Engineer: The target is a MORN repeat variant from Chryseobacterium, possibly just one domain of it: MYKIIIILLFFSLNSCNGQESEKTESKKKIESKKKEFTMERFDIDKFNRNQQNNVWTYIDEDGNSVRATKNESMVFENNEYTTKTKMDGYTIEVKTKKSPFNISKNFHANGFLKMIGTSFHNGFLKGIWKEYNEKGEFIKEVDYDIPYKSYPWEKVEQFLLSKKVDLMDPLTNVFRELNDQNIPTWYLDWDTGKKNALMFQIIENVEIDATTGNIIKEYQTFREP

The starting design is a 63-residue minibinder: MVYLLSFPVEDPSMANRVREYLRSKGYYPRVQIDPDGRLVVTVRDKEEAYEVARLVREFLASL

The two are predicted to dock like this:
Amino acid sequence: MYKIIIILLFFSLNSCNGQESEKTESKKKIESKKKEFTMERFDIDKFNRNQQNNVWTYIDEDGNSVRATKNESMVFENNEYTTKTKMDGYTIEVKTKKSPFNISKNFHANGFLKMIGTSFHNGFLKGIWKEYNEKGEFIKEVDYDIPYKSYPWEKVEQFLLSKKVDLMDPLTNVFRELNDQNIPTWYLDWDTGKKNALMFQIIENVEIDATTGNIIKEYQTFREP
Amino acid sequence: MVYLLSFPVEDPSMANRVREYLRSKGYYPRVQIDPDGRLVVTVRDKEEAYEVARLVREFLASL
């Protein structure tokens, strides 16, 4: 279990009477968020002792499957594609047996927590994601659910279950992005468990308008086993 | 090792277009838009990472 430490600062020296108590209260809340930091560290030495091919999989104290990996970034810019291949920190994914969601943690190369949130095991980012700098200081948070409130994950889950989709199957993909008409859109695809005449896996694909819940597109693709 | 391939794109709809292109070539990596609006492709195999990067650059250049 990991705890994020939120430090509340008193402005007792700068606090005023009741007329400014509301302003002081709002200022304290804003400043406490700005001064939030994390003490969470990736144990680089333990990873190096246990990794094979830059991967370490283990079971934590709560029985969750944990996958720790080294990251390498290849950054491309505009028409001048410059490849920077560098060690870019570490990732931890924590998977419980009962959920298709992982707790995802990215760490800076110095081992400080960089980013934490929830993601579908093979897909979209869910809820609030928090970002911290190399000194452990809070930078920002993003709530990835906001554009999808009209057709949230719970409705997508019901749709997939009505199709008897195994949400834990590695071939079950759930993504969401704005489409080319700037509409929040769910992109779903899953293994039907059937094969075509060439013995390819039949993959069902569905696109759902997240503002209406209407199916925009539905088609099949085929994957060689 | 996780390979993070990062590309500039004009809008977030490019994530699904790149995903569909890569799937037509037999590659199924995670493709997402990060908070800075960049397209990020996550690959776990080094040889696949170089080939996927080549394919994505080719696709984006063709637009």

Where does it sit?

Analyst: Its first strand pairs, backbone to backbone, with the target strand running from K70 to F76. Its first helix lies across target F175, L178, Y187 and D189, and its second covers target M74, F76 and Y81. All structures and binding changes here come from computational predictions, not measurements.

Engineer: Is the R19Y mutant worth pursuing for binding?

Analyst: No, it is predicted to bind worse. Binder R19, in the first helix, rests on target F175. Tyrosine keeps that contact and adds a hydrogen bond to target D189, but binder M1 loses its backbone bond to target N53. Giving up a positive charge near the target's acidic residues may cost more than the new bond returns.

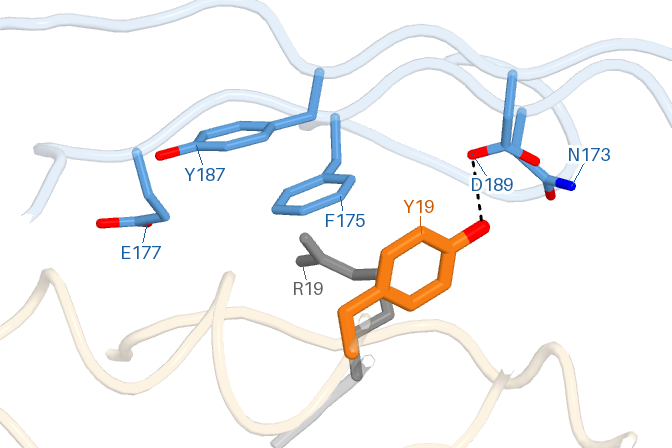
R19Y near target F175, E177 and D189, with the old side chain gray, the new one orange and target residues blue. Dashes in these pictures mark polar contacts in a single prediction; the text goes by what most predictions agree on, which may be fewer bonds.

Engineer: Describe how R30S/R57H binds compared with the starting design.

Analyst: Far more weakly, in the model. Binder R30, on the second strand, grazes target S119, F120, N122 and G123, whereas serine makes no lasting contact. In the second helix, R57 lies against target F76 and Y81, but histidine only brushes N79. The binder shifts, and its V2 loses a backbone bond to target K70. Both replacements have less reach, and either could be responsible.

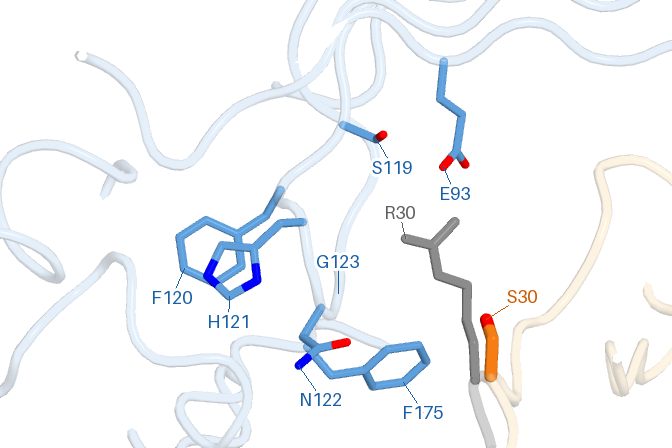
R30S beside target S119, F120, N122 and G123.

Engineer: If A15R were built, would it beat the starting design?

Analyst: Probably not; it is expected to fall far short. Binder A15, in the first helix, sits just within reach of target E177. Arginine might seem a natural partner for that glutamate, but the mutant has no reliable predicted placement. I infer that there is too little room for it.

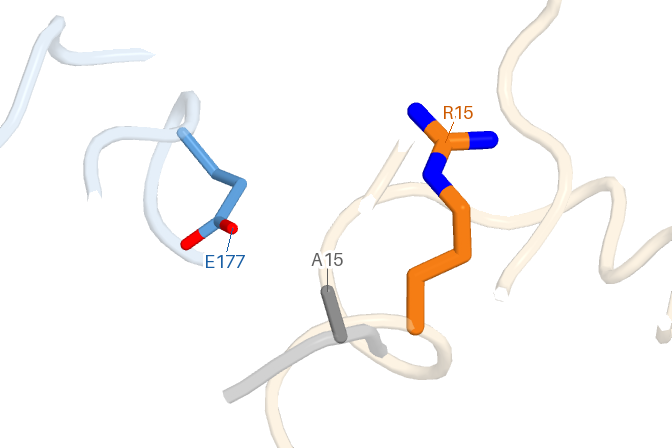
A15R laid onto the earlier design's pose, next to target E177.

Engineer: Which better describes L4V/R23Y, a stronger binder or a weaker one?

Analyst: A much weaker one, by prediction. Binder L4 pairs with the backbone of target E72 and M74 and touches N71, while R23, in the first helix, forms a salt bridge with target D189. The model cannot place the mutant with confidence. Tyrosine cannot supply that charge pairing, though the valine may also contribute.

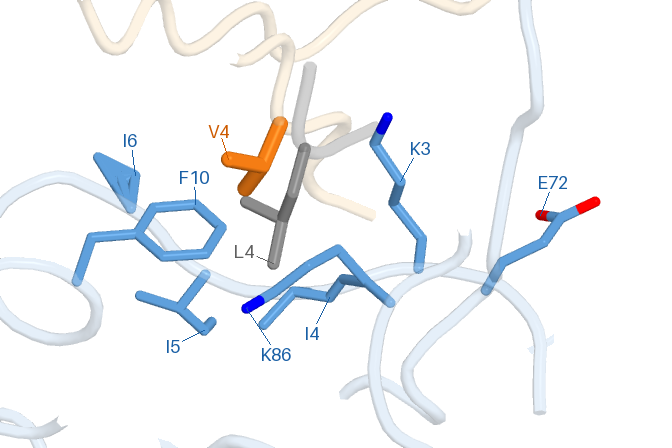
L4V with target residues including I4, I5, E72 and K86.

Engineer: Imagine a version differing only by S6I/R17K. How would its affinity compare?

Analyst: Its predicted affinity is higher, making it the best design so far. Like serine, binder I6 bonds to the backbone of target M74 and F76 and rests on V75, but isoleucine suits a strand and offers more hydrophobic surface. In the first helix, R17 has no steady partner, whereas K17 forms a salt bridge with target D180. Binder R38 loses its links to target F76 and E77. Either substitution could explain the gain, and both carry forward.

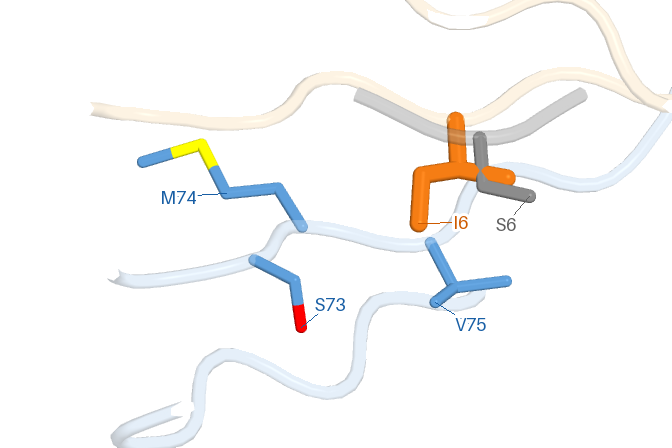
S6I alongside target S73, M74 and V75.

Engineer: Does L5F/R23M weaken binding relative to that design?

Analyst: Yes, the predicted loss is large. Binder L5, in the paired strand, contacts target M74 and F76, but phenylalanine keeps only M74. M23 still touches target D189, without the salt bridge. The binder shifts, and although its R19 picks up D189, its first residues lose backbone bonds to target N53 and K70. The bulky ring, the missing charge or both may unseat it.

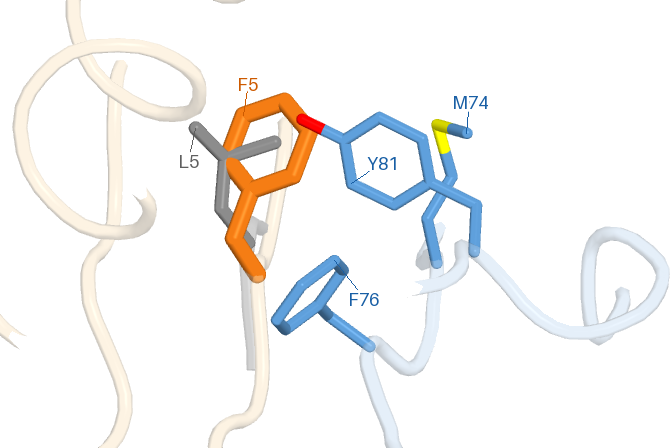
L5F near target M74, F76 and Y81.

Engineer: Is L5M/Y50M worth pursuing?

Analyst: Not for binding, which is predicted to stay about the same, so neither is kept. Binder M5 reaches target M74 and F76 as leucine does, and M50, in the second helix, takes over tyrosine's contact with target M74. This hydrophobic patch seems to accept flexible replacements.

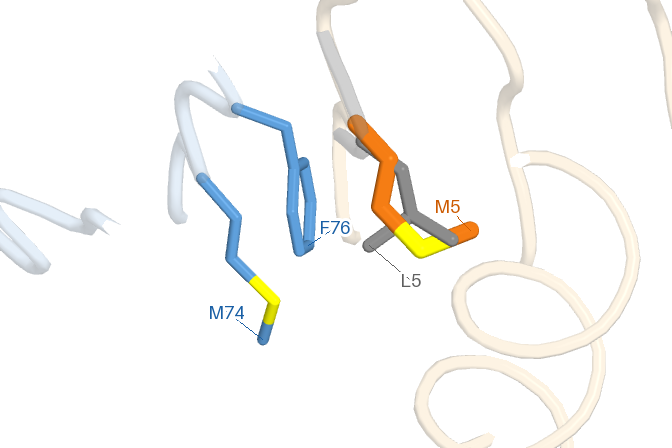
L5M against target M74 and F76.

Engineer: How does R23L/Q32K bind compared with the best design so far?

Analyst: Much more weakly in the prediction, with no dependable pose. Leucine cannot make binder R23's salt bridge to target D189. Binder Q32, on the second strand, hydrogen-bonds to the backbone of target G123 and touches F175, and lysine may fit there poorly. Replacing R23 again accompanies a large loss, which suggests it matters, but it is never changed alone.

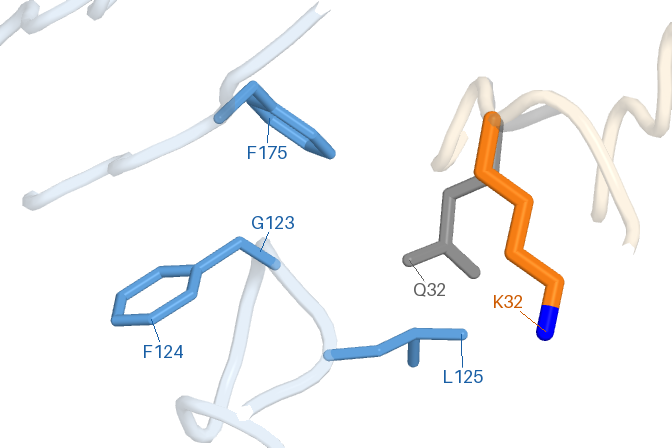
Q32K laid onto the earlier design's pose, near target G123, L125 and F175.

Engineer: Would R44F, if built, beat the best design so far?

Analyst: Probably not; they are expected to be even, so it is set aside. Binder R44 sits in a loop near target R67, positive against positive. Phenylalanine removes that pairing but only skims R67. The repulsion may simply cost little here.

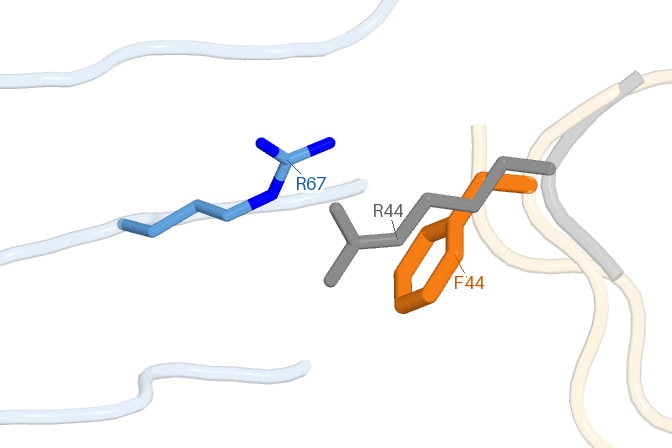
R44F beside target R67.

Engineer: Is V2R a stronger binder or a weaker one?

Analyst: A stronger one, as modelled, and now the best design so far. Binder V2 pairs with the backbone of target K70 and E72 and touches T69 and N71. Arginine keeps all of that and also contacts target T91, making a hydrogen bond. Its length and polar tip probably extend the interface without disturbing the strand.

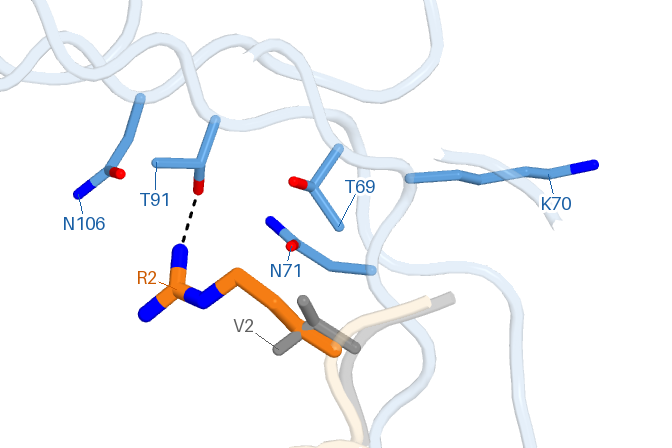
V2R among target T69, K70, N71 and T91.

Engineer: Suppose that design also carried R19K/E20D. How would its affinity compare?

Analyst: The computed affinity is far lower. Binder R19 here lies on target F175 and forms a salt bridge with E177, while lysine only grazes F175 and D189. Binder E20 hydrogen-bonds to target Y219, which the shorter aspartate hardly reaches. Binder S13 also loses a backbone bond to target L178. Both charges are conserved, so reach and shape seem to matter, though I cannot divide the blame.

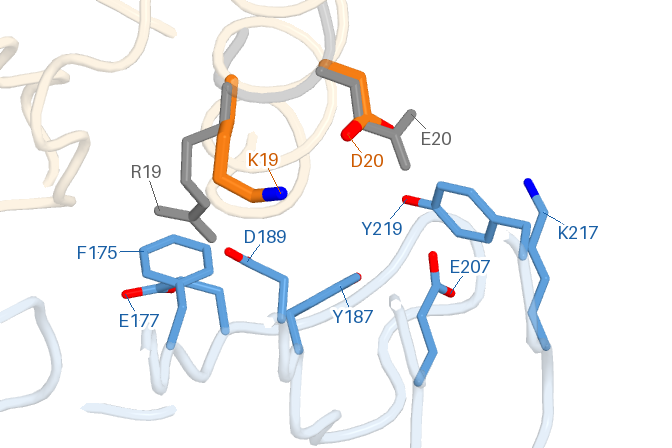
R19K/E20D facing target F175, E177, D189 and Y219.

Engineer: Does E20M/R44F weaken binding?

Analyst: No, it is predicted to strengthen it, and this pair joins the best design so far. Binder E20 bonds to target Y219 but sits near the like-charged E207. Methionine removes that charge and packs against Y219. Binder F44 now rests on target R67, and R2 gains a salt bridge with target E93 while losing its hydrogen bond to T91. Since R44F alone makes little difference in the earlier design, E20M is the likelier source, though the two may cooperate.

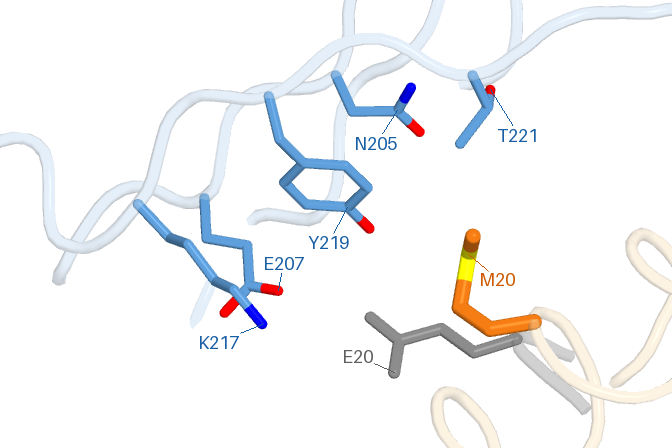
E20M near target E207 and Y219.

Engineer: Is N16H worth pursuing?

Analyst: Not for binding; the prediction is essentially unchanged, so N16 stays. This binder residue, in the first helix, lies against target Y187. Histidine makes the same contact, and its ring apparently adds little.

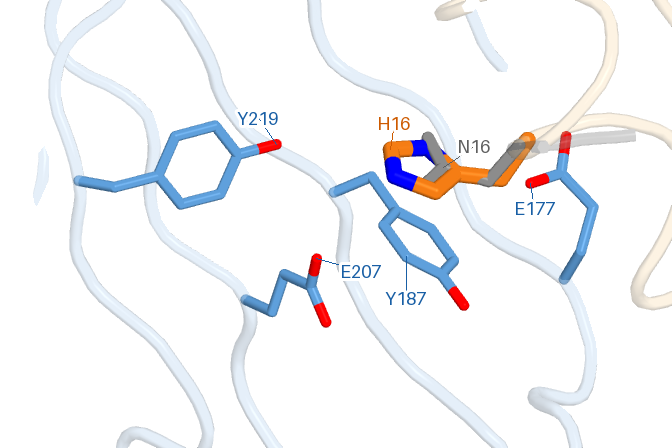
N16H next to target Y187, with E177 and E207 nearby.

Engineer: Describe how Y28W/I33L binds compared with the best design so far.

Analyst: About as well, in the model, and neither is adopted. Binder Y28, in a loop, rests on target R223, and tryptophan reaches I203 too. On the second strand, I33 has no stable contact, while leucine brushes target L125 and E177. Binder D36 gains a salt bridge with target K140, but Q32 loses its bond to target G123. These changes may cancel.

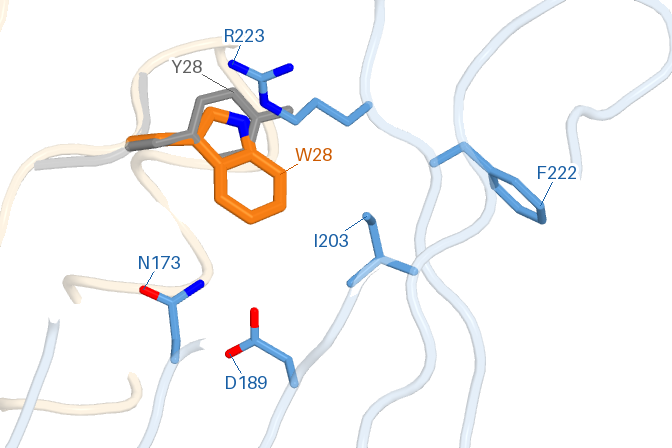
Y28W near target I203 and R223.

Engineer: If N16H/R57L were built, would it come out ahead?

Analyst: Probably not; the model has them level, so the design is unchanged. Binder H16 stays on target Y187 and adds a hydrogen bond to E207. L57 gives up arginine's bond to the backbone of target E80, but keeps F76 and Y81 and adds N79. With N16H neutral alone, position 57 seems to need packing more than charge. That fits the earlier histidine at 57, which loses both aromatic contacts.

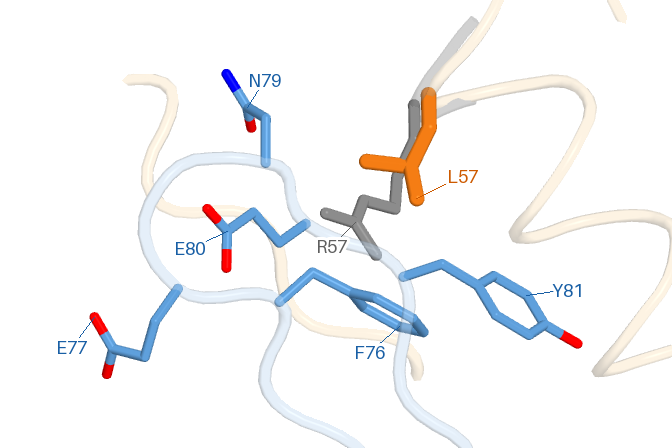
R57L by target F76, N79, E80 and Y81.

Engineer: Is L4N/K46R a stronger binder or a weaker one?

Analyst: Neither; predicted binding is equivalent, and the pair is dropped. Binder N4 keeps the backbone bonds to target E72 and M74 but loses leucine's contact with S73. In the second helix, K46 has no regular partner, whereas arginine forms a salt bridge with target E72. That may offset a loss, or position 4 may work mainly through its backbone, which would point toward R23Y in the L4V/R23Y result.

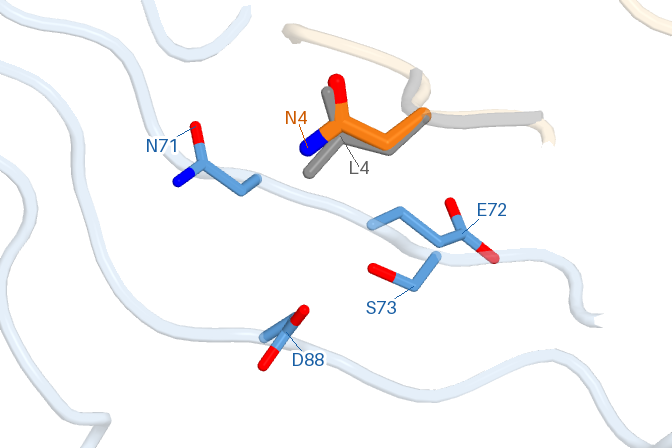
L4N alongside target N71, E72 and S73.

Engineer: Which design is best overall?

Analyst: The one carrying V2R/S6I/R17K/E20M/R44F. It is predicted to bind far better than the start, with a confidently modelled interface. Its sequence is: MRYLLIFPVEDPSMANKVRMYLRSKGYYPRVQIDPDGRLVVTVFDKEEAYEVARLVREFLASL

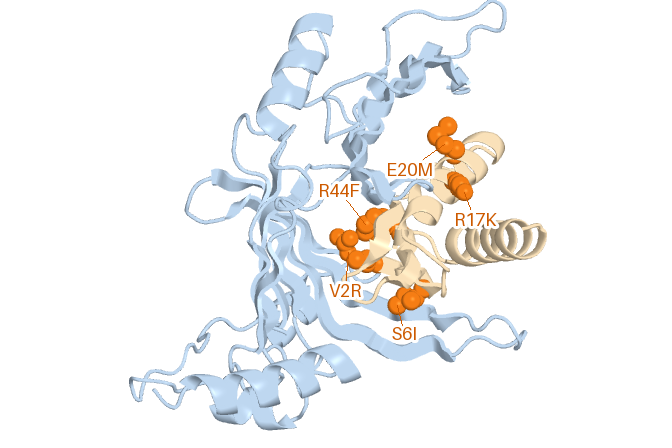
The final complex, with the target pale blue, the binder pale orange and the side chains that differ from the start as orange spheres.

Engineer: What does this target want from a binder?

Analyst: The predictions favor a strand paired with target K70 to F76, with arginine at binder position 2 reaching toward target T91 and E93. Around target M74, V75 and F76, they favor hydrophobic contact: leucine or methionine at binder 5, isoleucine at 6, and tyrosine or methionine at 50. Arginine or leucine at 57 can cover target F76 and Y81.

Along the first helix, they favor positive charges facing the target's acids, with K17 at D180, R19 at E177 and R23 at D189. They also prefer a small residue at binder 15 and an uncharged methionine at 20, against target Y219. Binder R30 and Q32, by target F120, G123 and F175, look worth keeping, while 16, 28 and 44 seem tolerant.

The clearest predicted liabilities are arginine at 15 and tyrosine at 19. Replacing R23, shortening 20 or 30, and introducing F5, K19, K32 or H57 also look risky, though that evidence, like the support for I6, K17 and M20, comes from paired substitutions.